# Side-chain swaps in a minibinder against a GntR family regulator

The target was a DNA-binding GntR family transcriptional regulator from Actinomycetes.

Target sequence: MRVRTRSPEEILEIYEARIALEATAAAGAAQRRSDFDLVRLARVHKSMIATASSDPAAMAEANRAVHEAIWAASHNGTIVDLLTRLNNHLTRYPQTTLSAPGRWDEAIAEHAEIIDAIGGRDADRAYGLAREHMTKARELRLRIYADTPDA

Starting binder sequence: SRNISLSELNILAINVLFYAGENGFTVEELREVLEEVLKRFEEFREEKKEEGEPVSEEDYNAVIKFQKEVYEDLVKLVKKR

This is the structural model for those sequences.
């Protein structure tokens, strides 16, 4: 067992699990979110928009805050615990998919669509948008591995 | 592990304020929470100055303003309940 370092294959397996769980959390958020959840989502999203795209650590933190706010809005403590544990297995900064050209602005827009679906209580739309969002993250991770064969 | 960033503290503070608002705090109690949050930011700024890594005045003021706006949003929500 490698305590802190994960192989590319293990990281991709974690993404597969995240895709399913994050999509389920977004659907749950649409069903169970409070008005407090919506205002928190708007505020963490605004904070992400305000984050400098030249600061990868701050970008990762802002992106994580949006995801965690979505999970919390699901009010499913089991899903939150599972996703927290999965993300703790990822290293501090993936060499990050957010730095790919155009990806930061694209992720901001994808988050806006997910938040909109949650606000409208559209569970099926929230599910699909979150699934697509996470699938893109996995595909970009695969591309990073294809471009860094020695790692 | 004790070196958090300004961005991390900003996110933590947002979550503290929302936790209080969601858990039946009165407007007066929320104001007290905001005051503690702002005090934490001031302590953070002094710690960074002592470490030789001062926080820019612009970044600090932006975060303080953002936290006050979060507080105002929460007051509106609490009053509607």
């Amino acid at each position: 067992m490698r305590v802190r370092t994960r192989s590319p294959e293990e990281i991709l397996e974690i993404y597969e699990a995240r895709i399913a769980l994050e999509a389920t959390a977004a659907a749950g958020a649409a069903q169970r979110r409070s008005d407090f959840d919506l205002v928190r989502l708007a505020r963490v999203h605004k904070s992400m928009i305000a984050t400098a795209s030249s600061d990868p650590a701050a970008m990762a933190e802002a992106n994580r805050a949006v995801h965690e706010a979505i999970w919390a809005a699901s009010h499913n403590g089991t899903i939150v615990d599972l996703l927290t544990r999965l993300n703790n297995h990822l290293t501090r900064y993936p060499q990050t998919t957010l730095s790919a050209p155009g990806r930061w602005d694209e992720a901001i827009a994808e988050h806006a669509e997910i938040i909109d679906a949650i606000g409208g209580r559209d569970a099926d739309r929230a599910y699909g948008l979150a699934r697509e969002h996470m699938t893109k993250a996995r595909e970009l991770r695969l591309r990073i591995y294809a471009d860094t064969p020695d790692a | 592990s004790r070196n958090i960033s300004l961005s991390e503290l900003n996110i933590l503070a947002i979550n503290v304020l929302f936790y209080a608002g969601e858990n039946g705090f009165t407007v007066e109690e929320l104001r007290e929470v905001l005051e503690e949050v702002l005090k934490r930011f001031e302590e953070f700024r002094e710690e960074k100055k002592e470490e030789g890594e001062p926080v820019s005045e612009e970044d600090y003021n932006a975060v303080i303003k953002f936290q006050k706006e979060v507080y105002e949003d929460l007051v509106k929500l609490v009053k509607k309940r």

All structures and binding effects were predicted computationally rather than measured.

## 1. S7→N, E22→Y

In the binder's first helix, S7 hydrogen-bonded to target E61, while E22 touched target F36, formed a salt bridge with R40 and lay near the like-charged D37. The variant was predicted to perform worse than the starting design. N7 kept the bond and reached target A58; Y22 met target F36 and R40 and hydrogen-bonded to D37. Losing the salt bridge may have outweighed these gains, and the starting sequence remained the working design.

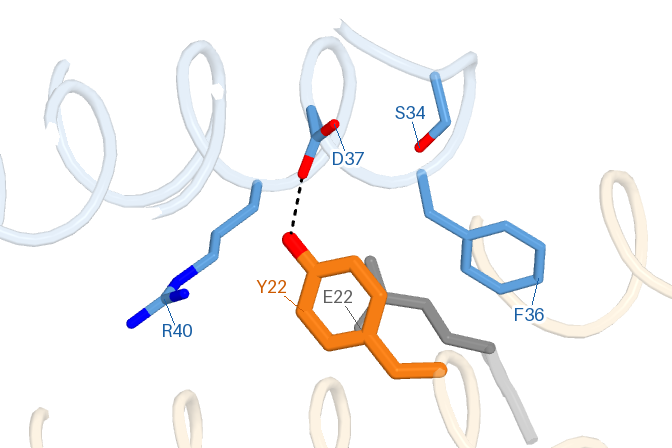
E22→Y beside target S34, F36, D37 and R40, with the old side chain gray, the new one orange and target residues blue. Only one of the repeated predictions is pictured each time, with dashes for its possible hydrogen bonds; the description keeps to bonds found in a majority of the models.

## 2. F18→Y, F66→Y

Binder F18 rested against target F36, V39 and R40, and F66, in the binder's third helix, against target R43 and K46. Modelling indicated a much weaker interface. No reliable binding arrangement emerged, perhaps because an added hydroxyl was buried without a partner.

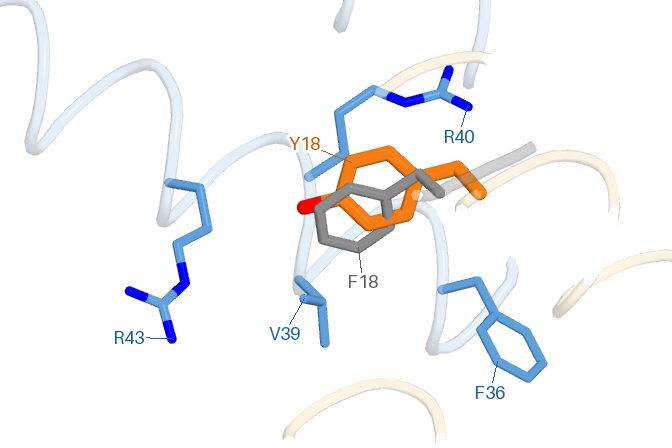
F18→Y beside target F36, V39, R40 and R43.

## 3. I11→Y, E22→N, D73→E

Binder I11 touched target E61 and A65, while E22 and D73 paired with target R40 and R43, respectively. In the prediction, these swaps rendered the binder far less sticky. Its placement became uncertain, possibly because removing one acid and lengthening the other disturbed the salt bridges.

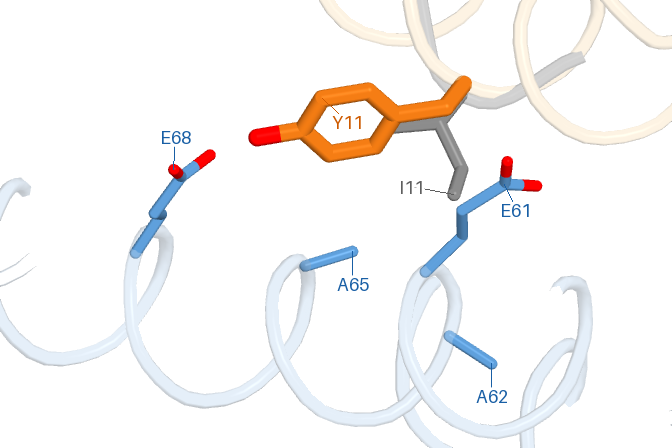
I11→Y overlaid on the earlier pose, near target E61, A62, A65 and E68.

## 4. N10→H, L77→Y, V78→M

Binder N10 hydrogen-bonded to target S47, L77 lay against target D35, F36 and V39, and V78 grazed target F36. Grafting the swaps onto the working design greatly loosened its predicted grip. The new contacts were unresolved, although larger side chains may have crowded target F36.

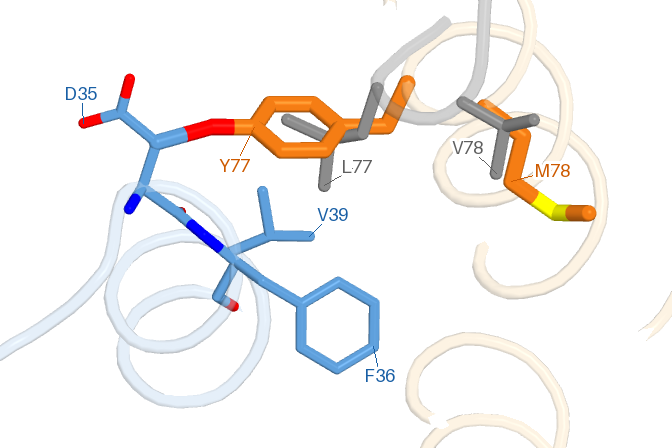
L77→Y and V78→M beside target D35, F36 and V39.

## 5. F18→I, D73→T, V78→E

Binder F18, D73 and V78 bordered the target's F36/V39 patch, with D73 also bridging to target R43. The variant was predicted to perform far worse than the working design. It could not be placed reliably; a lost ring, a lost salt bridge and a new charge beside a nonpolar surface were all plausible causes.

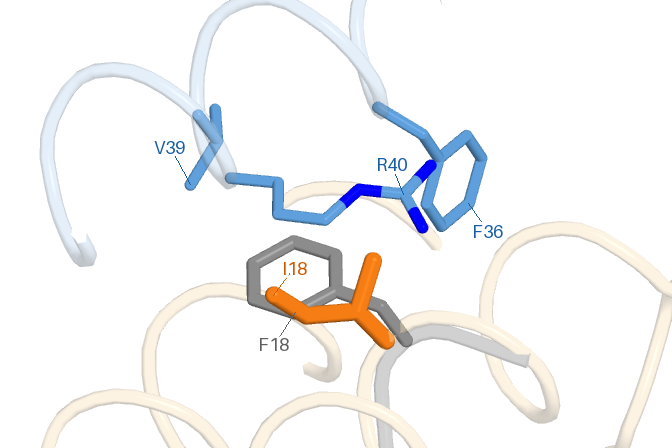
F18→I overlaid on the earlier pose, near target F36, V39 and R40.

## 6. S5→N, I11→L, L77→P

Binder loop residue S5 hydrogen-bonded to target E61, I11 touched target E61 and A65, and L77 covered the target's F36 patch. The modelled interface weakened sharply and had no dependable geometry. Proline lacks a backbone amide hydrogen and may have distorted the third helix, though its effect was not isolated.

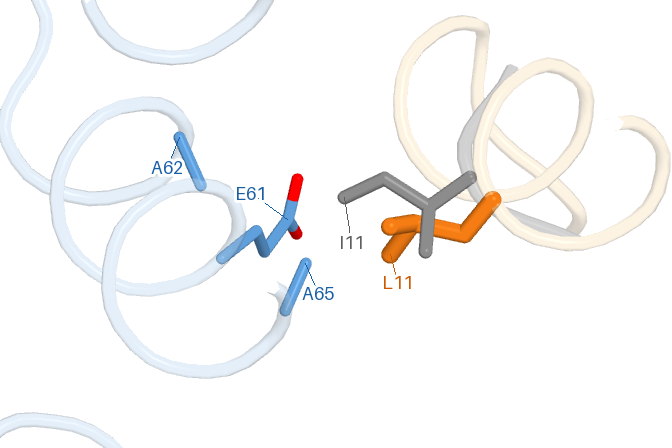
I11→L overlaid on the earlier pose, near target E61, A62 and A65.

## 7. F66→M, L77→R

Binder F66 lay along target R43 and K46, and L77 against target D35, F36 and V39. The swaps left the binder far less sticky in the computation. Its position was uncertain, but arginine may have suited the largely nonpolar patch poorly, and methionine offered no flat ring.

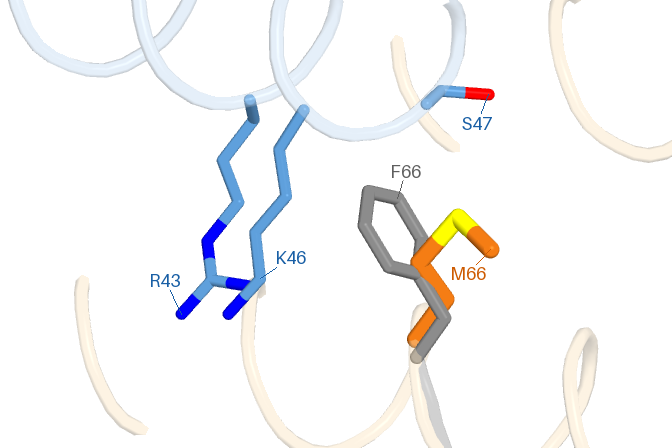
F66→M overlaid on the earlier pose, near target R43, K46 and S47.

## 8. E8→D, E69→K

Binder E8 sat against the like-charged target E61, and E69 formed a salt bridge with target R43. Introducing these swaps loosened the computed grip severely. No clear complex emerged, plausibly because K69 turned attraction to that arginine into repulsion.

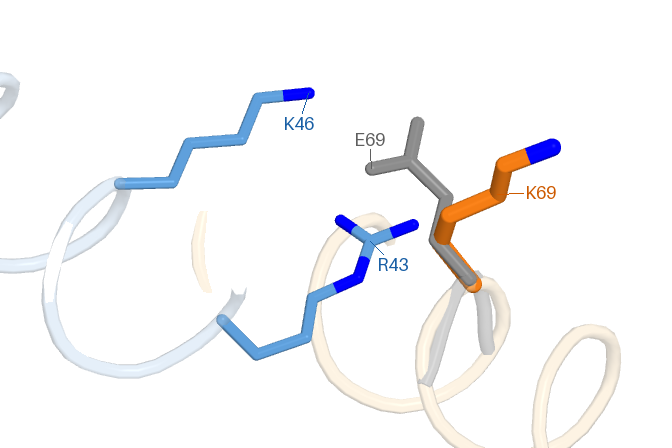
E69→K overlaid on the earlier pose, near target R43 and K46.

## 9. N10→K, I11→Y, V70→T

Binder N10 hydrogen-bonded to target S47, I11 touched target E61 and A65, and V70 touched target R43. The variant was predicted to perform better and became the working design.

Y11 spread across target V44, S47, E61, A62 and A65 and hydrogen-bonded to S47. K10 retained the bond to that serine, and T70 made one to target R43. Contacts from binder F66 to target K46 and binder R81 to target F36 were lost. Tyrosine probably filled the shallow surface more completely, although it had not rescued variant 3 and no swap could be credited alone.

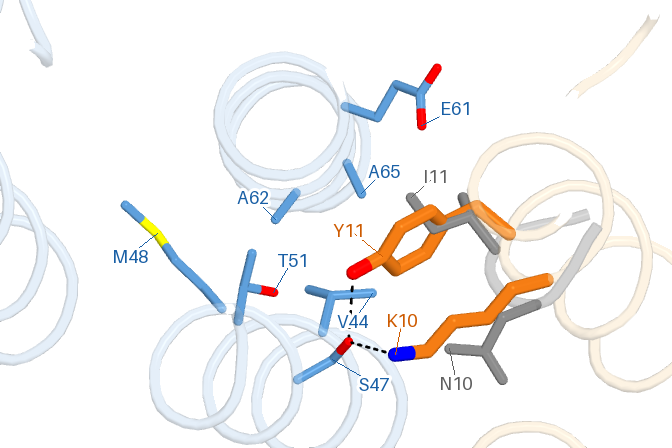
I11→Y and N10→K beside target V44, S47, E61, A62 and A65.

## 10. E69→D, L77→K

Binder E69 paired with target R43, and L77 touched target D35 and F36. According to the model, the swaps greatly weakened the interface. The new contacts could not be assigned; aspartate may have been too short for the salt bridge, or lysine too polar to replace leucine.

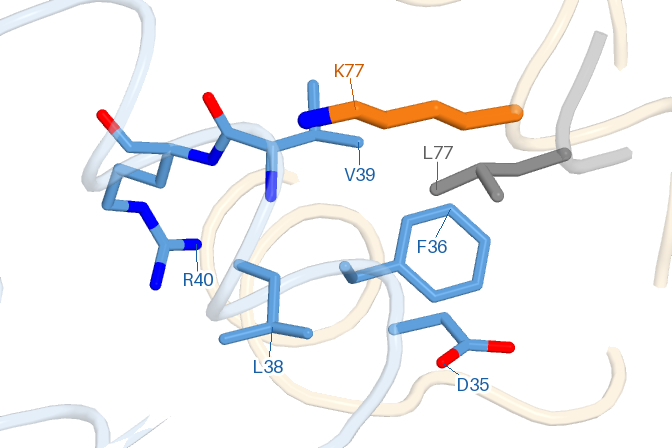
L77→K overlaid on the earlier pose, near target D35, F36 and V39.

## 11. F18→Q, E69→Y, L77→F

Binder F18 met target V39 and R40, E69 paired with target R43, and L77 met target D35 and F36. The swaps were predicted to make the binder far less sticky. It lacked a credible placement, perhaps because a nonpolar contact and a charge pair were removed together.

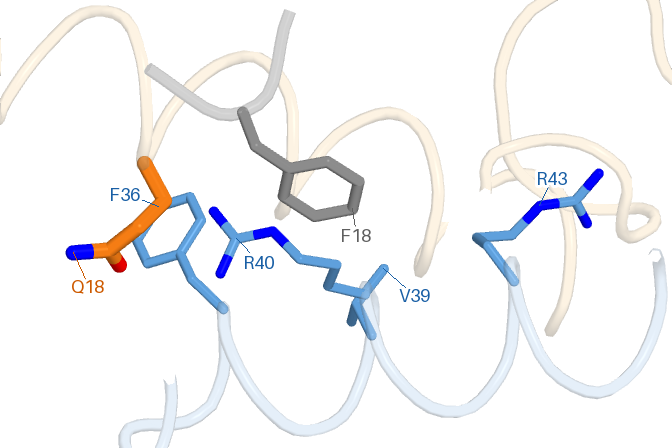
F18→Q overlaid on the earlier pose, near target F36, V39, R40 and R43.

## 12. Y11→K, G21→R

Binder Y11 covered the surface around target V44, S47 and A65, while G21 only brushed target F36. Adding these swaps to the working design markedly loosened its modelled grip. The complex was poorly defined. Lysine probably could not reproduce the ring's broad contact, and arginine may have needed more room than glycine left.

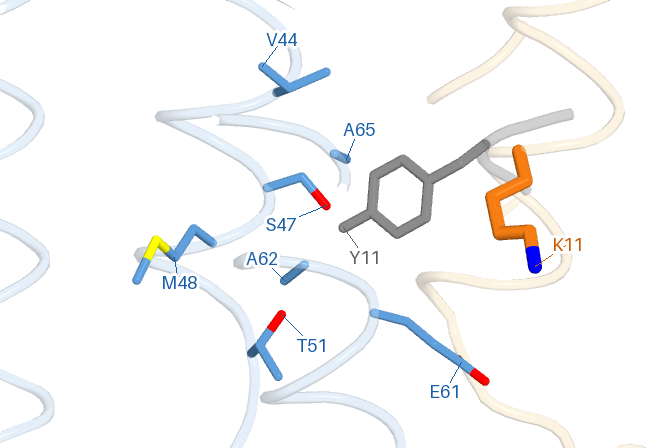
Y11→K overlaid on the earlier pose, near target V44, S47, E61 and A65.

## 13. E8→R, L74→F

Binder E8 lay against the like-charged target E61, and L74 touched target F36. This variant performed better in the prediction and was carried forward as the working design.

F74 reached target F36, V39 and R40, whereas R8 scarcely met target E61. Binder I14 gained contact with target R40, and N15 hydrogen-bonded to it, while E22 lost its salt bridge. Binder F18 exchanged target V39 for D37. Wider aromatic coverage, relief of charge repulsion or both could explain the gain.

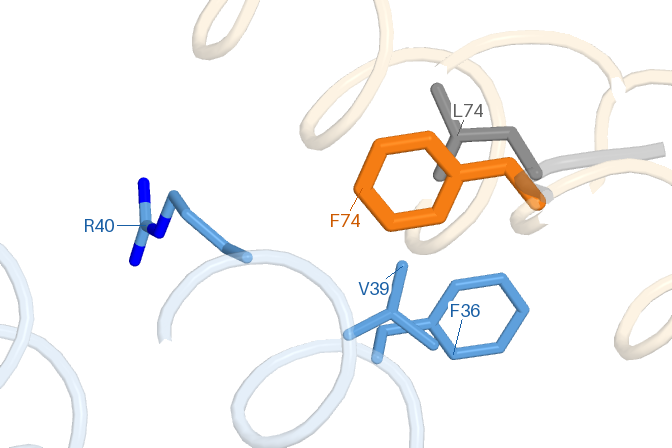
L74→F beside target F36, V39 and R40.

## 14. S7→N, R8→E

Binder S7 grazed target A58 and E61, and R8 grazed that same glutamate. The modelled interface was about as strong as before, and the swaps were not kept. Both new residues contacted target E61, with E8 restoring the like-charge pairing. This hinted that F74 mattered more than R8 in variant 13, although N7 could have masked a cost.

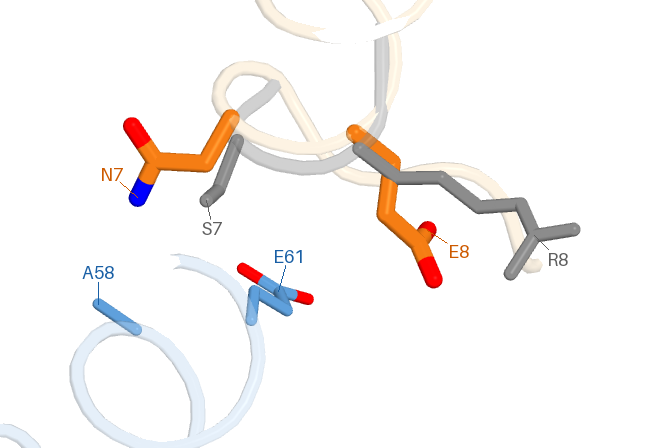
S7→N and R8→E beside target A58 and E61.

## 15. F18→V, E22→N, F66→D

Binder F18 touched target F36, D37 and R40; E22 hydrogen-bonded to target S34 and touched F36; F66 lay against target R43 and S47. In the computation, the swaps rendered the binder less sticky.

N22 hydrogen-bonded to target S34 and D37, and D66 formed a salt bridge with target R43. However, V18 lost target D37, Y11 its bond to target S47, and F74 its contact with target R40. The new polar links apparently did not compensate for the missing rings.

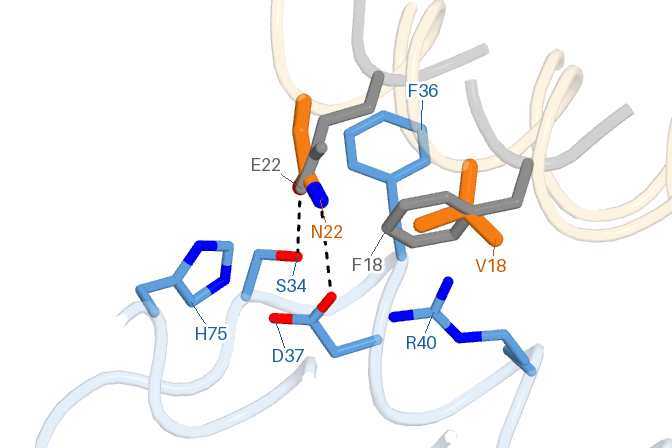
E22→N and F18→V beside target S34, F36, D37, R40 and H75.

## 16. Y11→V, T70→E

Binder Y11 spanned the surface around target S47, and T70 hydrogen-bonded to target R43. Grafting in these swaps greatly loosened the predicted grip. V11 reached only target A65, and E70 touched target R43 without bonding to it. Binder K10 lost its bond to target S47, and E69 its salt bridge. Both regions therefore probably contributed to the decline.

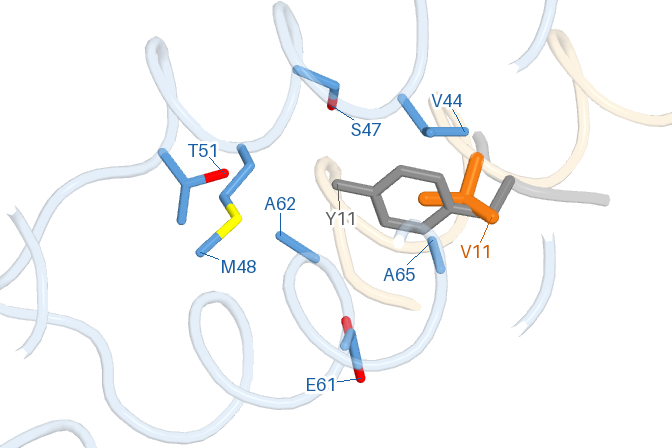
Y11→V beside target V44, S47, E61, A62 and A65.

## 17. R8→E, F18→V, V37→I

Binder R8 brushed target E61, and F18 met target F36, D37 and R40; V37, in the binder's second helix, made no lasting target contact. The variant was predicted to perform worse than the working design. E8 again abutted target E61, and V18 retained only target R40, which binder F74 no longer reached. Since variant 14 tolerated R8→E, the smaller residue 18 seemed the likelier cause, though an indirect effect of I37 remained possible.

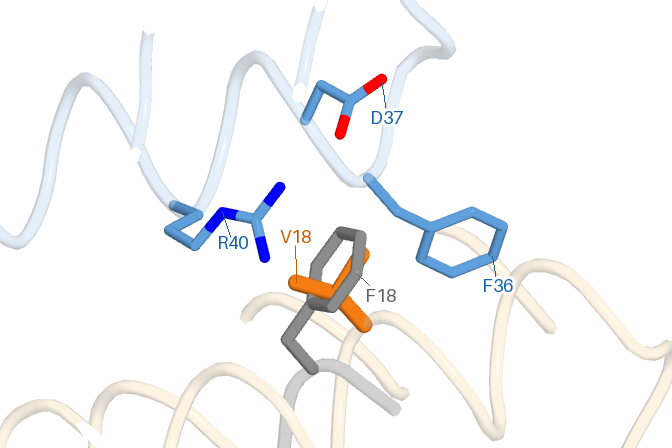
F18→V beside target F36, D37 and R40.

## Final design and target preferences

Variant 13 was the best overall and was predicted to bind far better than the starting design. It carried E8→R, N10→K, I11→Y, V70→T and L74→F.

Final binder sequence: SRNISLSRLKYLAINVLFYAGENGFTVEELREVLEEVLKRFEEFREEKKEEGEPVSEEDYNAVIKFQKETYEDFVKLVKKR

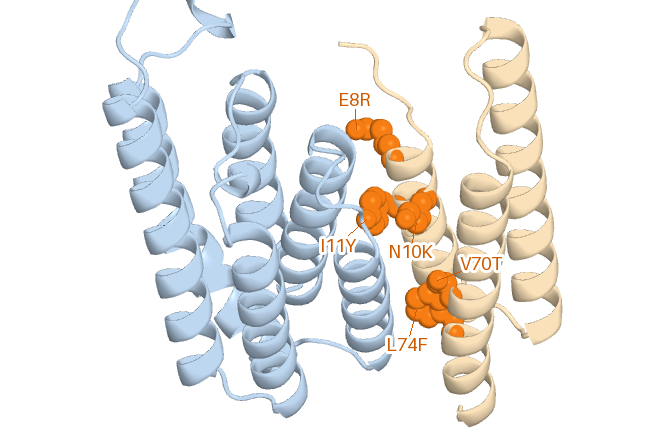
The final complex, with the target pale blue, the binder pale orange and side chains that differ from the start as orange spheres.

The predictions favored broad aromatic contacts from the binder's first and third helices. Y11 covered target V44, E61, A62 and A65 and, like K10, hydrogen-bonded to target S47. Binder F18 and F74, supported by aliphatic L77 and V78, covered the patch around target F36, V39 and R40, with binder I14 and N15 also engaging that arginine. Target R43 was best served by the binder's acids E69 and D73, the small hydroxyl-bearing T70 and the ring of F66.

The predictions disfavored variants that removed the ring at binder position 11, replaced F18, F66 or L77, or altered the acids at 69 and 73, even conservatively. Because swaps always came in combination, these preferences remained inferences, but extra polar bonds appeared a poor trade for well-fitted nonpolar surface.